The target is a PD(D/E)XK endonuclease domain-containing protein from a Flammeovirgaceae bacterium, and the binder is a nanobody of 114 residues.

Target sequence: MTTIRKGRIGELEVTQDLLKKGWNVYSPVVDDHGIDLVAEKGNITHHIQVKTKRPSKGKTSIEVVIRIPSKADYLAVPLAMHKCVCYIPVDVSVESFKNKKSIALAFKKSKNGQVVDRNWYEDYLELPE

Starting nanobody: DVQLQESGGGLVQAGGSLRLSCAASGSISRFNSMGWWRQAPGKEREFVARIFRSGRTKLADSVKGRFTISIDSAENTLALQMNRLKPEDTAVYYCFAQLARKYWGQGTQVTVSS

Predicted complex (target, then binder):
């Protein structure tokens, strides 16, 4: 099934990134819609939900929906075009994201070039230790 | 656990400056971001400034050009330099730090008299 395979590929991309960064990675025995991976380093444990997104041609950002309440600590968003993974904390408040339960991750400047008040993907490349 | 403590608040005349500091338990470099919110009497808490581990910053439109947010690695503190203060800047200023959750300080009062 294409959707299941895409989801598993995303989890493997996140797993690879975490392993390269020195995390232990665990998967649930039962498919849990809220938690795809668990990352562990020392006494730190993070519950991770993987979000696989493919931007449309010409887009300068992607929208990541954050469901509340969430079982996860972080949403991991693999960005294949930039060969990286973003880790977005799930603690979303209206004040932080105005009136949305989502975050737009920017990876290119807008076409006008002057509006830069965005959530840049480079700010989310680290899972906190 | 994360513990945050603000300092540097006080009374200042309009046009003056203040520098707020926020000390954190443990290394400040572990946070995804840190920042400042403020709350004036009878109003909702509002965003002031945020700094990311990358060094990138965001400021609210109302404080751009007047406030600067920075991290002092040697002192392990977050700072907010507030210049050209206006009576409208009067509020309790809260430090926050972001991991999976946001953690908040107890706040420090800033009062700008005309």
């Amino acid at each position: 099934m294409t959707t299941i395979r895409k989801g598993r590929i995303g989890e493997l991309e996140v797993t690879q990134d975490l392993l390269k960064k020195g995390w232990n990675v665990y998967s649930p025995v039962v498919d849990d819609h809220g938690i795809d991976l668990v990352a562990e380093k020392g006494n730190i444990t993070h519950h991770i939900q993987v979000k696989t997104k493919r931007p449309s041609k010409g887009k300068t950002s992607i929208e990541v929906v954050i469901r509340i309440p969430s079982k996860a600590d972080y949403l991991a968003v693999p960005l294949a075009m930039h060969k990286c993974v973003c880790y977005i904390p799930v603690d979303v408040s209206v004040e932080s994201f105005k009136n949305k339960k989502s975050i737009a991750l920017a990876f290119k400047k807008s076409k006008n070039g002057q509006v830069v008040d965005r959530n840049w993907y480079e700010d989310y490349l680290e899972l906190p230790e | 656990d994360v513990q945050l403590q603000e300092s540097g608040g006080g009374l200042v005349q309009a046009g003056g400056s203040l520098r707020l500091s926020c000390a954190a338990s443990g290394s400040i470099s572990r946070f995804n971001s840190m920042g400042w919110w403020r709350q004036a009497p009878g109003k909702e808490r509002e965003f002031v400034a945020r700094i990311f581990r990358s060094g990138r910053t965001k400021l609210a439109d109302s404080v751009k050009g007047r406030f600067t947010i920075s991290i002092d690695s040697a002192e392990n503190t977050l700072a907010l330099q507030m210049n050209r203060l206006k009576p409208e800047d009067t509020a309790v200023y809260y430090c926050f730090a972001q991991l999976a959750r946001k953690y908040w300080g107890q706040g420090t009062q800033v009062t700008v008299s005309s």

The site consists mostly of loops, with some helix and strand, and takes in the target segments around Y74, from P89 to F97 and from V116 to P128. Numbering runs sequentially along each chain and follows no antibody scheme. All structures here are computed, so every effect on binding is a prediction, not a measurement. Each mutation is made in the working design, the best one up to that point.

## Design 1: A100→G

The CDR3 mutation A100→G gives a predicted loss. Alanine rests against target D73 and Y74, while its backbone hydrogen-bonds to target Y74 and D91. With glycine, the nanobody cannot be placed reliably, perhaps because losing the methyl group both removes packing and loosens the backbone.

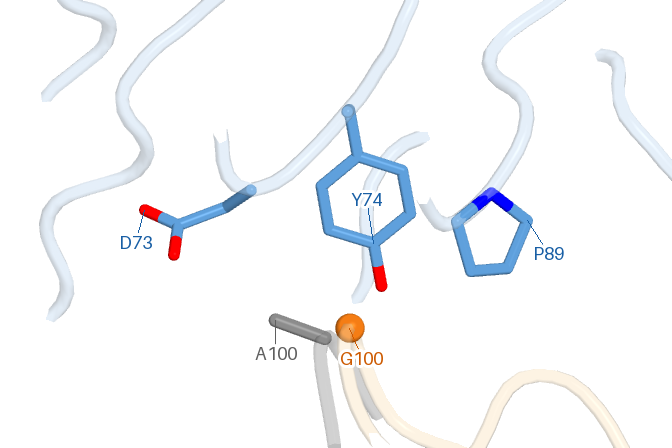
A100→G beside target D73, Y74 and P89, with the old side chain in gray, the new in orange and target residues in blue. Each close-up shows one of several predicted models, with close polar atoms joined by dashes; some don't hold up in repeat predictions, and the text doesn't count them.

## Design 2: R56→Y

In CDR2, R56→Y scores below the starting design. Arginine lies against target W120 and forms a salt bridge with target D123. The variant's pose is uncertain, but a neutral ring cannot supply that charge pairing, which may explain the loss.

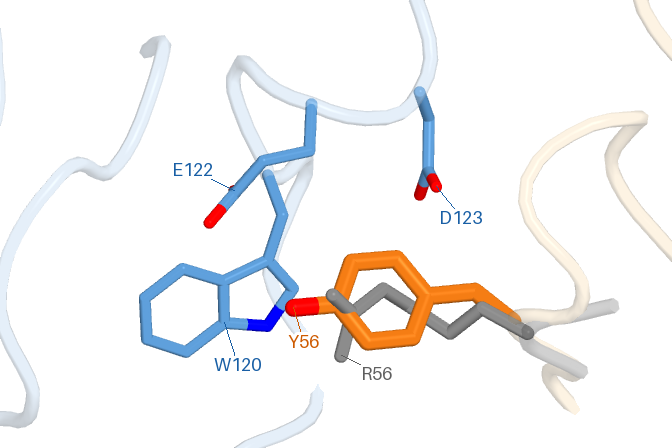
R56→Y laid onto the earlier design's pose, near target W120, E122 and D123.

## Design 3: N32→S

N32→S, in CDR1, brings a predicted loss. Asparagine hydrogen-bonds to target Y74 and the backbone of target E126, and touches target P128. Serine may be too small to reach these partners, although no dependable model of the complex confirms this.

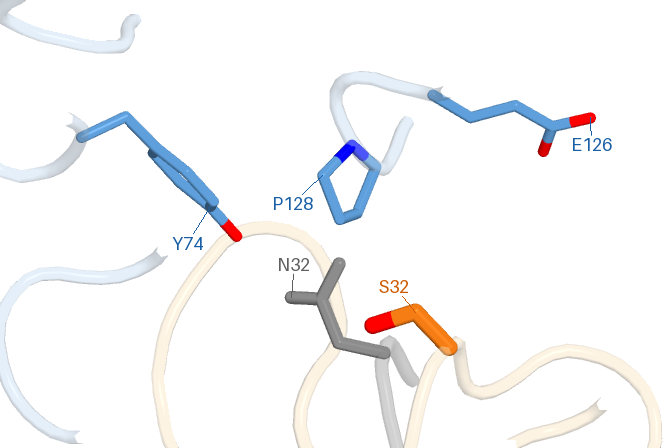
N32→S among target Y74, E126 and P128.

## Design 4: R56→A

With R56→A, the nanobody scores below the start and has no well-defined placement. Alanine offers neither arginine's reach toward target W120 nor its charge for target D123. Since both a small and a large neutral replacement lose, charge is the likely common factor.

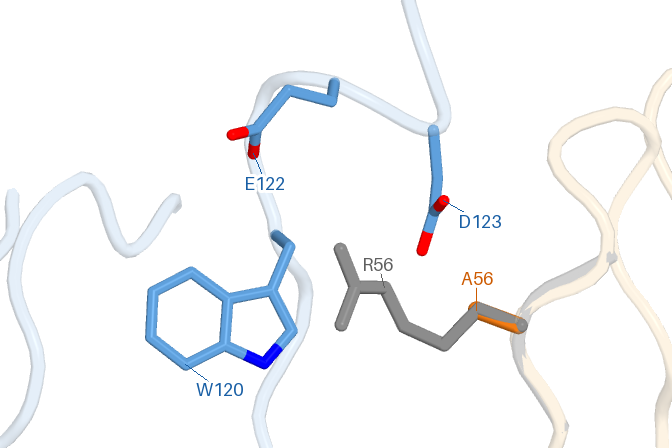
R56→A superimposed on the earlier design's pose, with target W120, E122 and D123.

## Design 5: A100→T

A predicted loss follows from A100→T. Threonine branches close to the backbone and might crowd the spot where alanine meets target D73 and Y74. Its own contacts are unknown, as the modeled pose is unreliable.

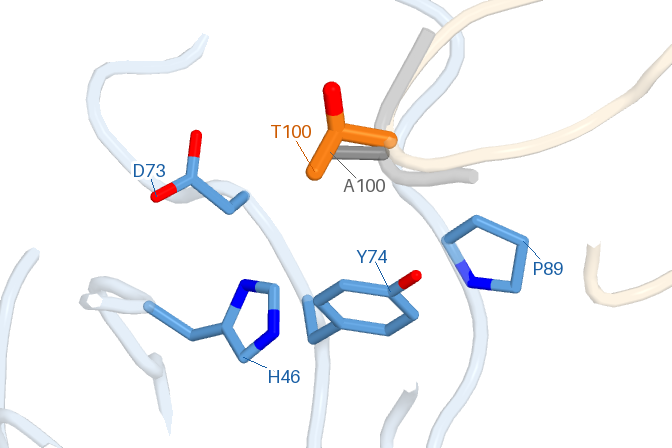
A100→T near target H46, D73, Y74 and P89.

## Design 6: A100→Y

A100→Y also scores below the start, which remains the working design. No convincing pose emerges. Plausibly, an aromatic ring cannot fit while the CDR3 backbone stays within hydrogen-bonding distance of target Y74 and D91.

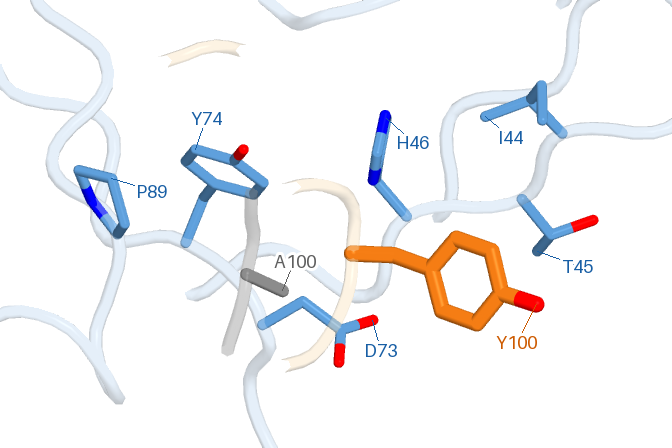
A100→Y with target I44, T45, H46, D73, Y74 and P89.

## Design 7: K102→A

The CDR3 mutation K102→A gives a predicted gain and enters the working design. Position 102 keeps the hydrogen bond from its backbone to target D91, but gives up the one to that residue's backbone. Framework W37 now meets target F97, while binder N32 and R56 lose their packing with target P128 and W120, respectively. Removing a long, flexible side chain may let the framework settle closer, though the contacts alone do not establish this.

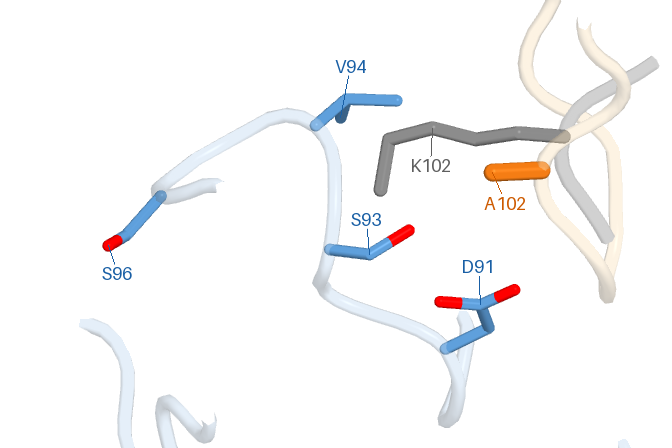
K102→A beside target D91, S93, V94 and S96.

## Design 8: A100→V

A100→V scores far below the new working design. Alanine's fit against target D73 and Y74 gives way to an unresolved pose. Glycine, threonine, tyrosine and valine all lose here, suggesting a space that suits a methyl group and little more, whatever the polarity.

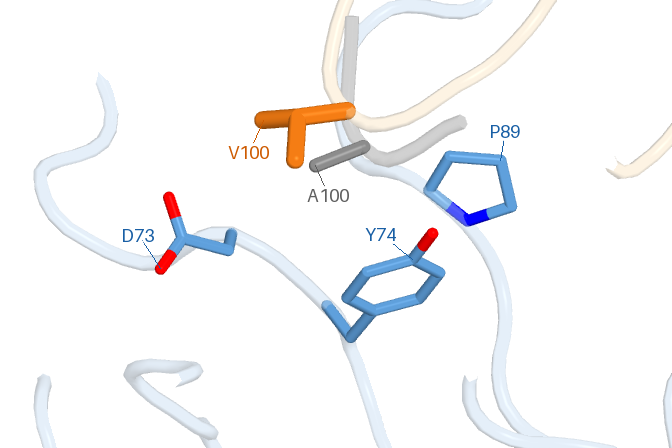
A100→V next to target D73, Y74 and P89.

## Design 9: R56→Y

Repeated in the presence of A102, R56→Y again yields a predicted loss. In this working design, arginine hydrogen-bonds to the backbone of target V115, V116 and R118 and pairs with target D123. Tyrosine instead leans on target W120 and D123, and hydrogen bonds appear from binder N32 to target Y74 and binder K58 to target N119. These apparently do not make up for arginine's polar network.

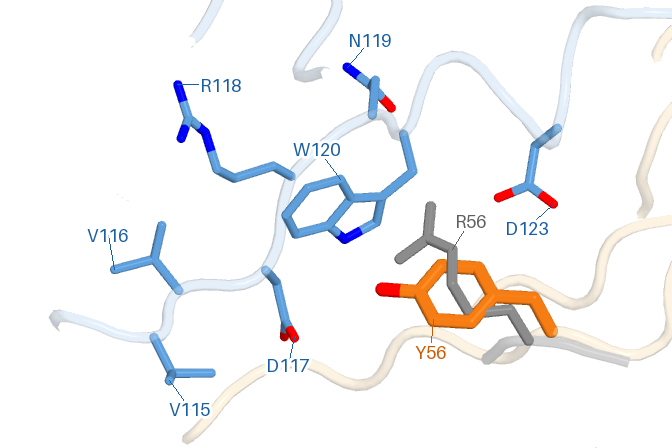
R56→Y alongside target V115 to W120 and D123.

## Design 10: F96→V

At the base of CDR3, F96→V scores below the working design. Phenylalanine presses against target V94, which the smaller valine only grazes, and binder W37 loses contact with target F97. Binder N32 and R56 regain some earlier contacts, but the thinner hydrophobic packing seems to matter more.

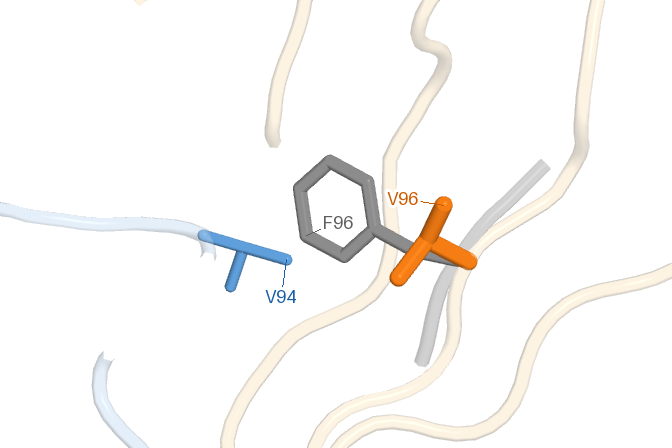
F96→V facing target V94.

## Design 11: N32→D

N32→D leaves predicted binding about level and is not kept. In the working design, asparagine merely brushes target D123. Aspartate hydrogen-bonds to target Y74 and sits against it and target P128, while binder R56 adds packing with target D123. The cost of putting a negative charge near an acidic surface may cancel these additions.

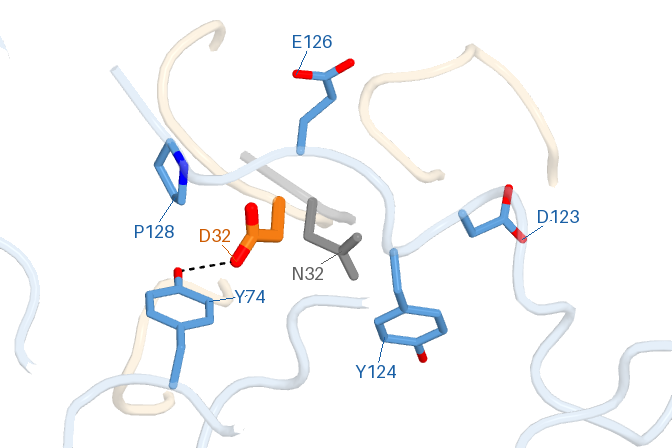
N32→D among target Y74, D123, Y124, E126 and P128.

## Design 12: F96→L

F96→L produces a predicted loss. Leucine still reaches target V94, and binder N32 and F52 gain contacts, but binder Q98 loses its hydrogen bond to the backbone of target D91. Together with the valine result, this suggests that the full aromatic ring supports CDR3 better than a smaller aliphatic group.

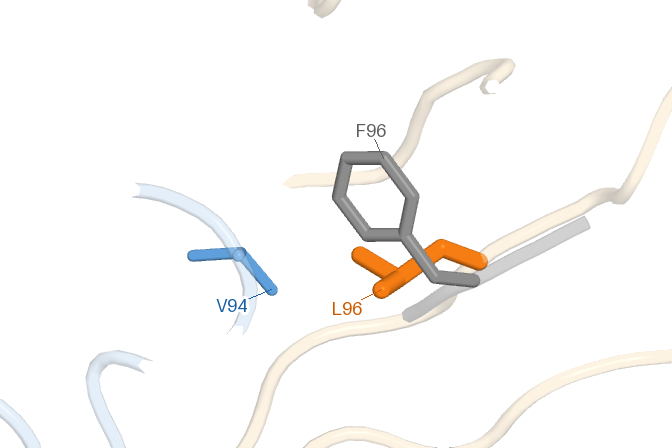
F96→L facing target V94.

## Design 13: R50→I

The CDR2 mutation R50→I causes a large predicted loss. Arginine forms a salt bridge with target E95, which the short, nonpolar isoleucine cannot make. The variant has no trustworthy pose, consistent with this charge pair helping to anchor the nanobody.

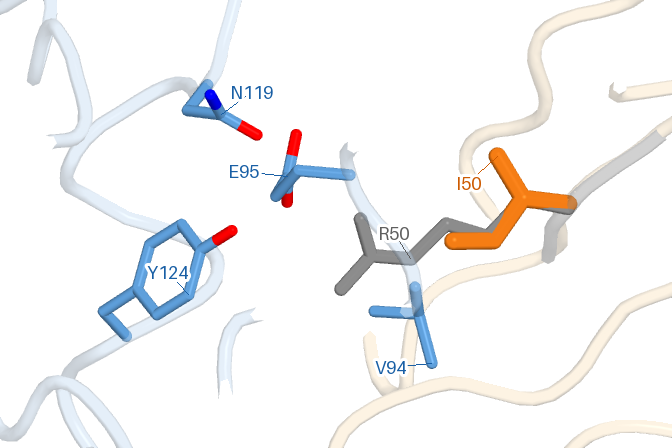
R50→I laid onto the earlier design's pose, near target V94, E95, N119 and Y124.

## Design 14: R50→H

R50→H likewise scores far below the working design, and its placement is again uncertain. Histidine is polar, but shorter than arginine and mostly uncharged at neutral pH. Pairing with target E95 therefore seems to need reach and positive charge.

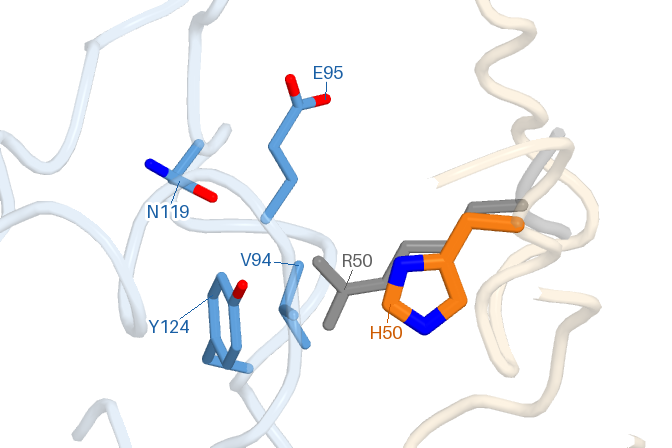
R50→H with target V94, E95, N119 and Y124.

## Design 15: F52→Q

With F52→Q in CDR2, the prediction is essentially unchanged, and phenylalanine stays. Glutamine preserves the packing with target D123 and adds a hydrogen bond to target Y124, while binder N32 and R56 gain contacts with target Y74 and W120. However, binder R50 loses its salt bridge to target E95, and binder W37 parts from target F97. The changes appear to offset one another.

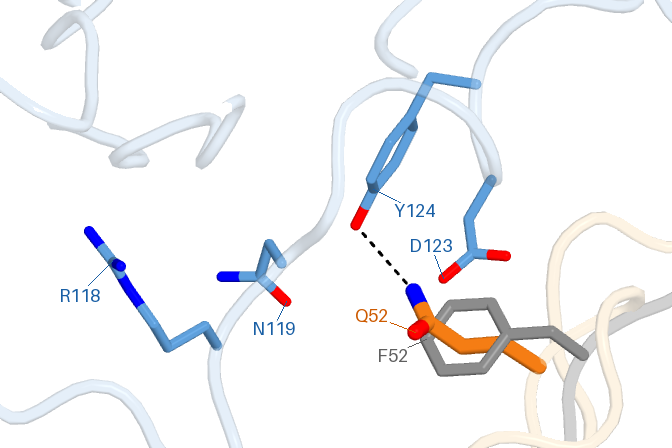
F52→Q near target R118, N119, D123 and Y124.

## Design 16: K58→L

K58→L, in CDR2, scores above the working design and is carried forward with A102. Lysine only skims the target loop from V116 to N119. Leucine settles against target D117, and binder F52 gains packing with target Y124. A compact neutral side chain may fit this loop better and avoid repulsion from target R118.

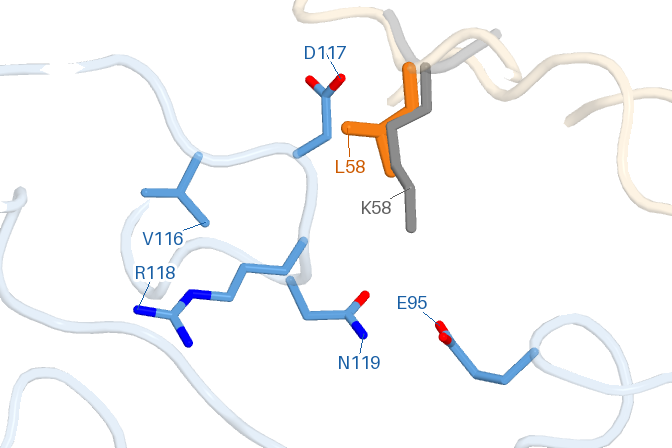
K58→L beside target E95 and V116 to N119.

## Design 17: N32→V

N32→V brings a predicted gain and is retained. Asparagine, which in this working design hydrogen-bonds to target Y74, gives way to a valine nestled against target P89, Y124 and P128. These rings form a largely nonpolar patch, which may explain why valine helps where serine loses and aspartate makes no difference.

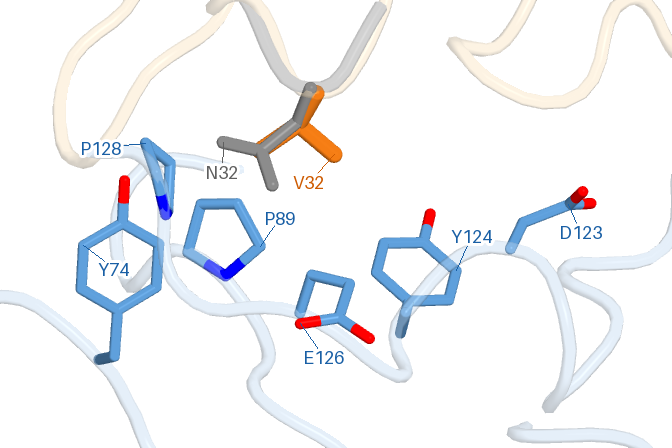
N32→V among target Y74, P89, D123, Y124, E126 and P128.

## The resulting interface

The best design combines N32→V, K58→L and K102→A. It scores far above the start in predicted binding, and its interface is modeled with confidence.

Final nanobody: DVQLQESGGGLVQAGGSLRLSCAASGSISRFVSMGWWRQAPGKEREFVARIFRSGRTLLADSVKGRFTISIDSAENTLALQMNRLKPEDTAVYYCFAQLARAYWGQGTQVTVSS

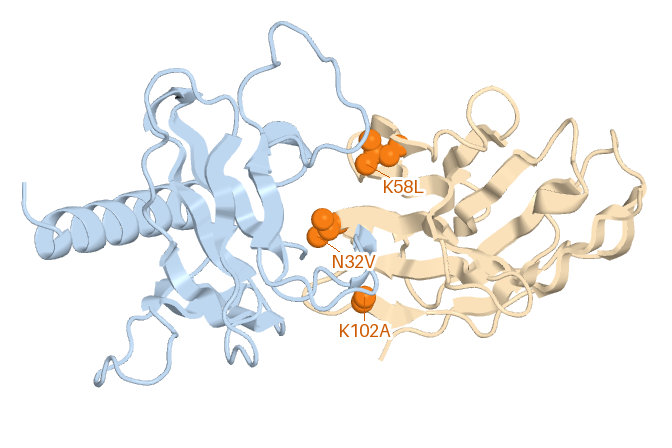
The whole final complex, with the target in pale blue, the binder in pale orange and side chains that differ from the start as orange spheres.

The predictions favor a binder that meets the target's acidic residues with arginine: R50 for target E95, and R56 for target D123 and the nearby backbone. Binder F52 and S54 also engage target D123, with glutamine tolerated at 52. Nonpolar surfaces call for nonpolar partners, namely valine at 32 against target P89, Y124 and P128, and phenylalanine at 96 against target V94. Binder W37, Q98 and W104 also surround that valine, although their contributions are untested.

CDR3 holds target Y74 and D91 largely through its backbone, and alanine is the preferred residue among those tried at both 100 and 102. Positive charge is not favored everywhere, since lysine at 58 or 102 forms no salt bridge and scores below leucine and alanine, respectively. The predictions argue against neutral replacements for either arginine, smaller aliphatic side chains at 96, serine at 32, and either removing or enlarging the methyl group at 100.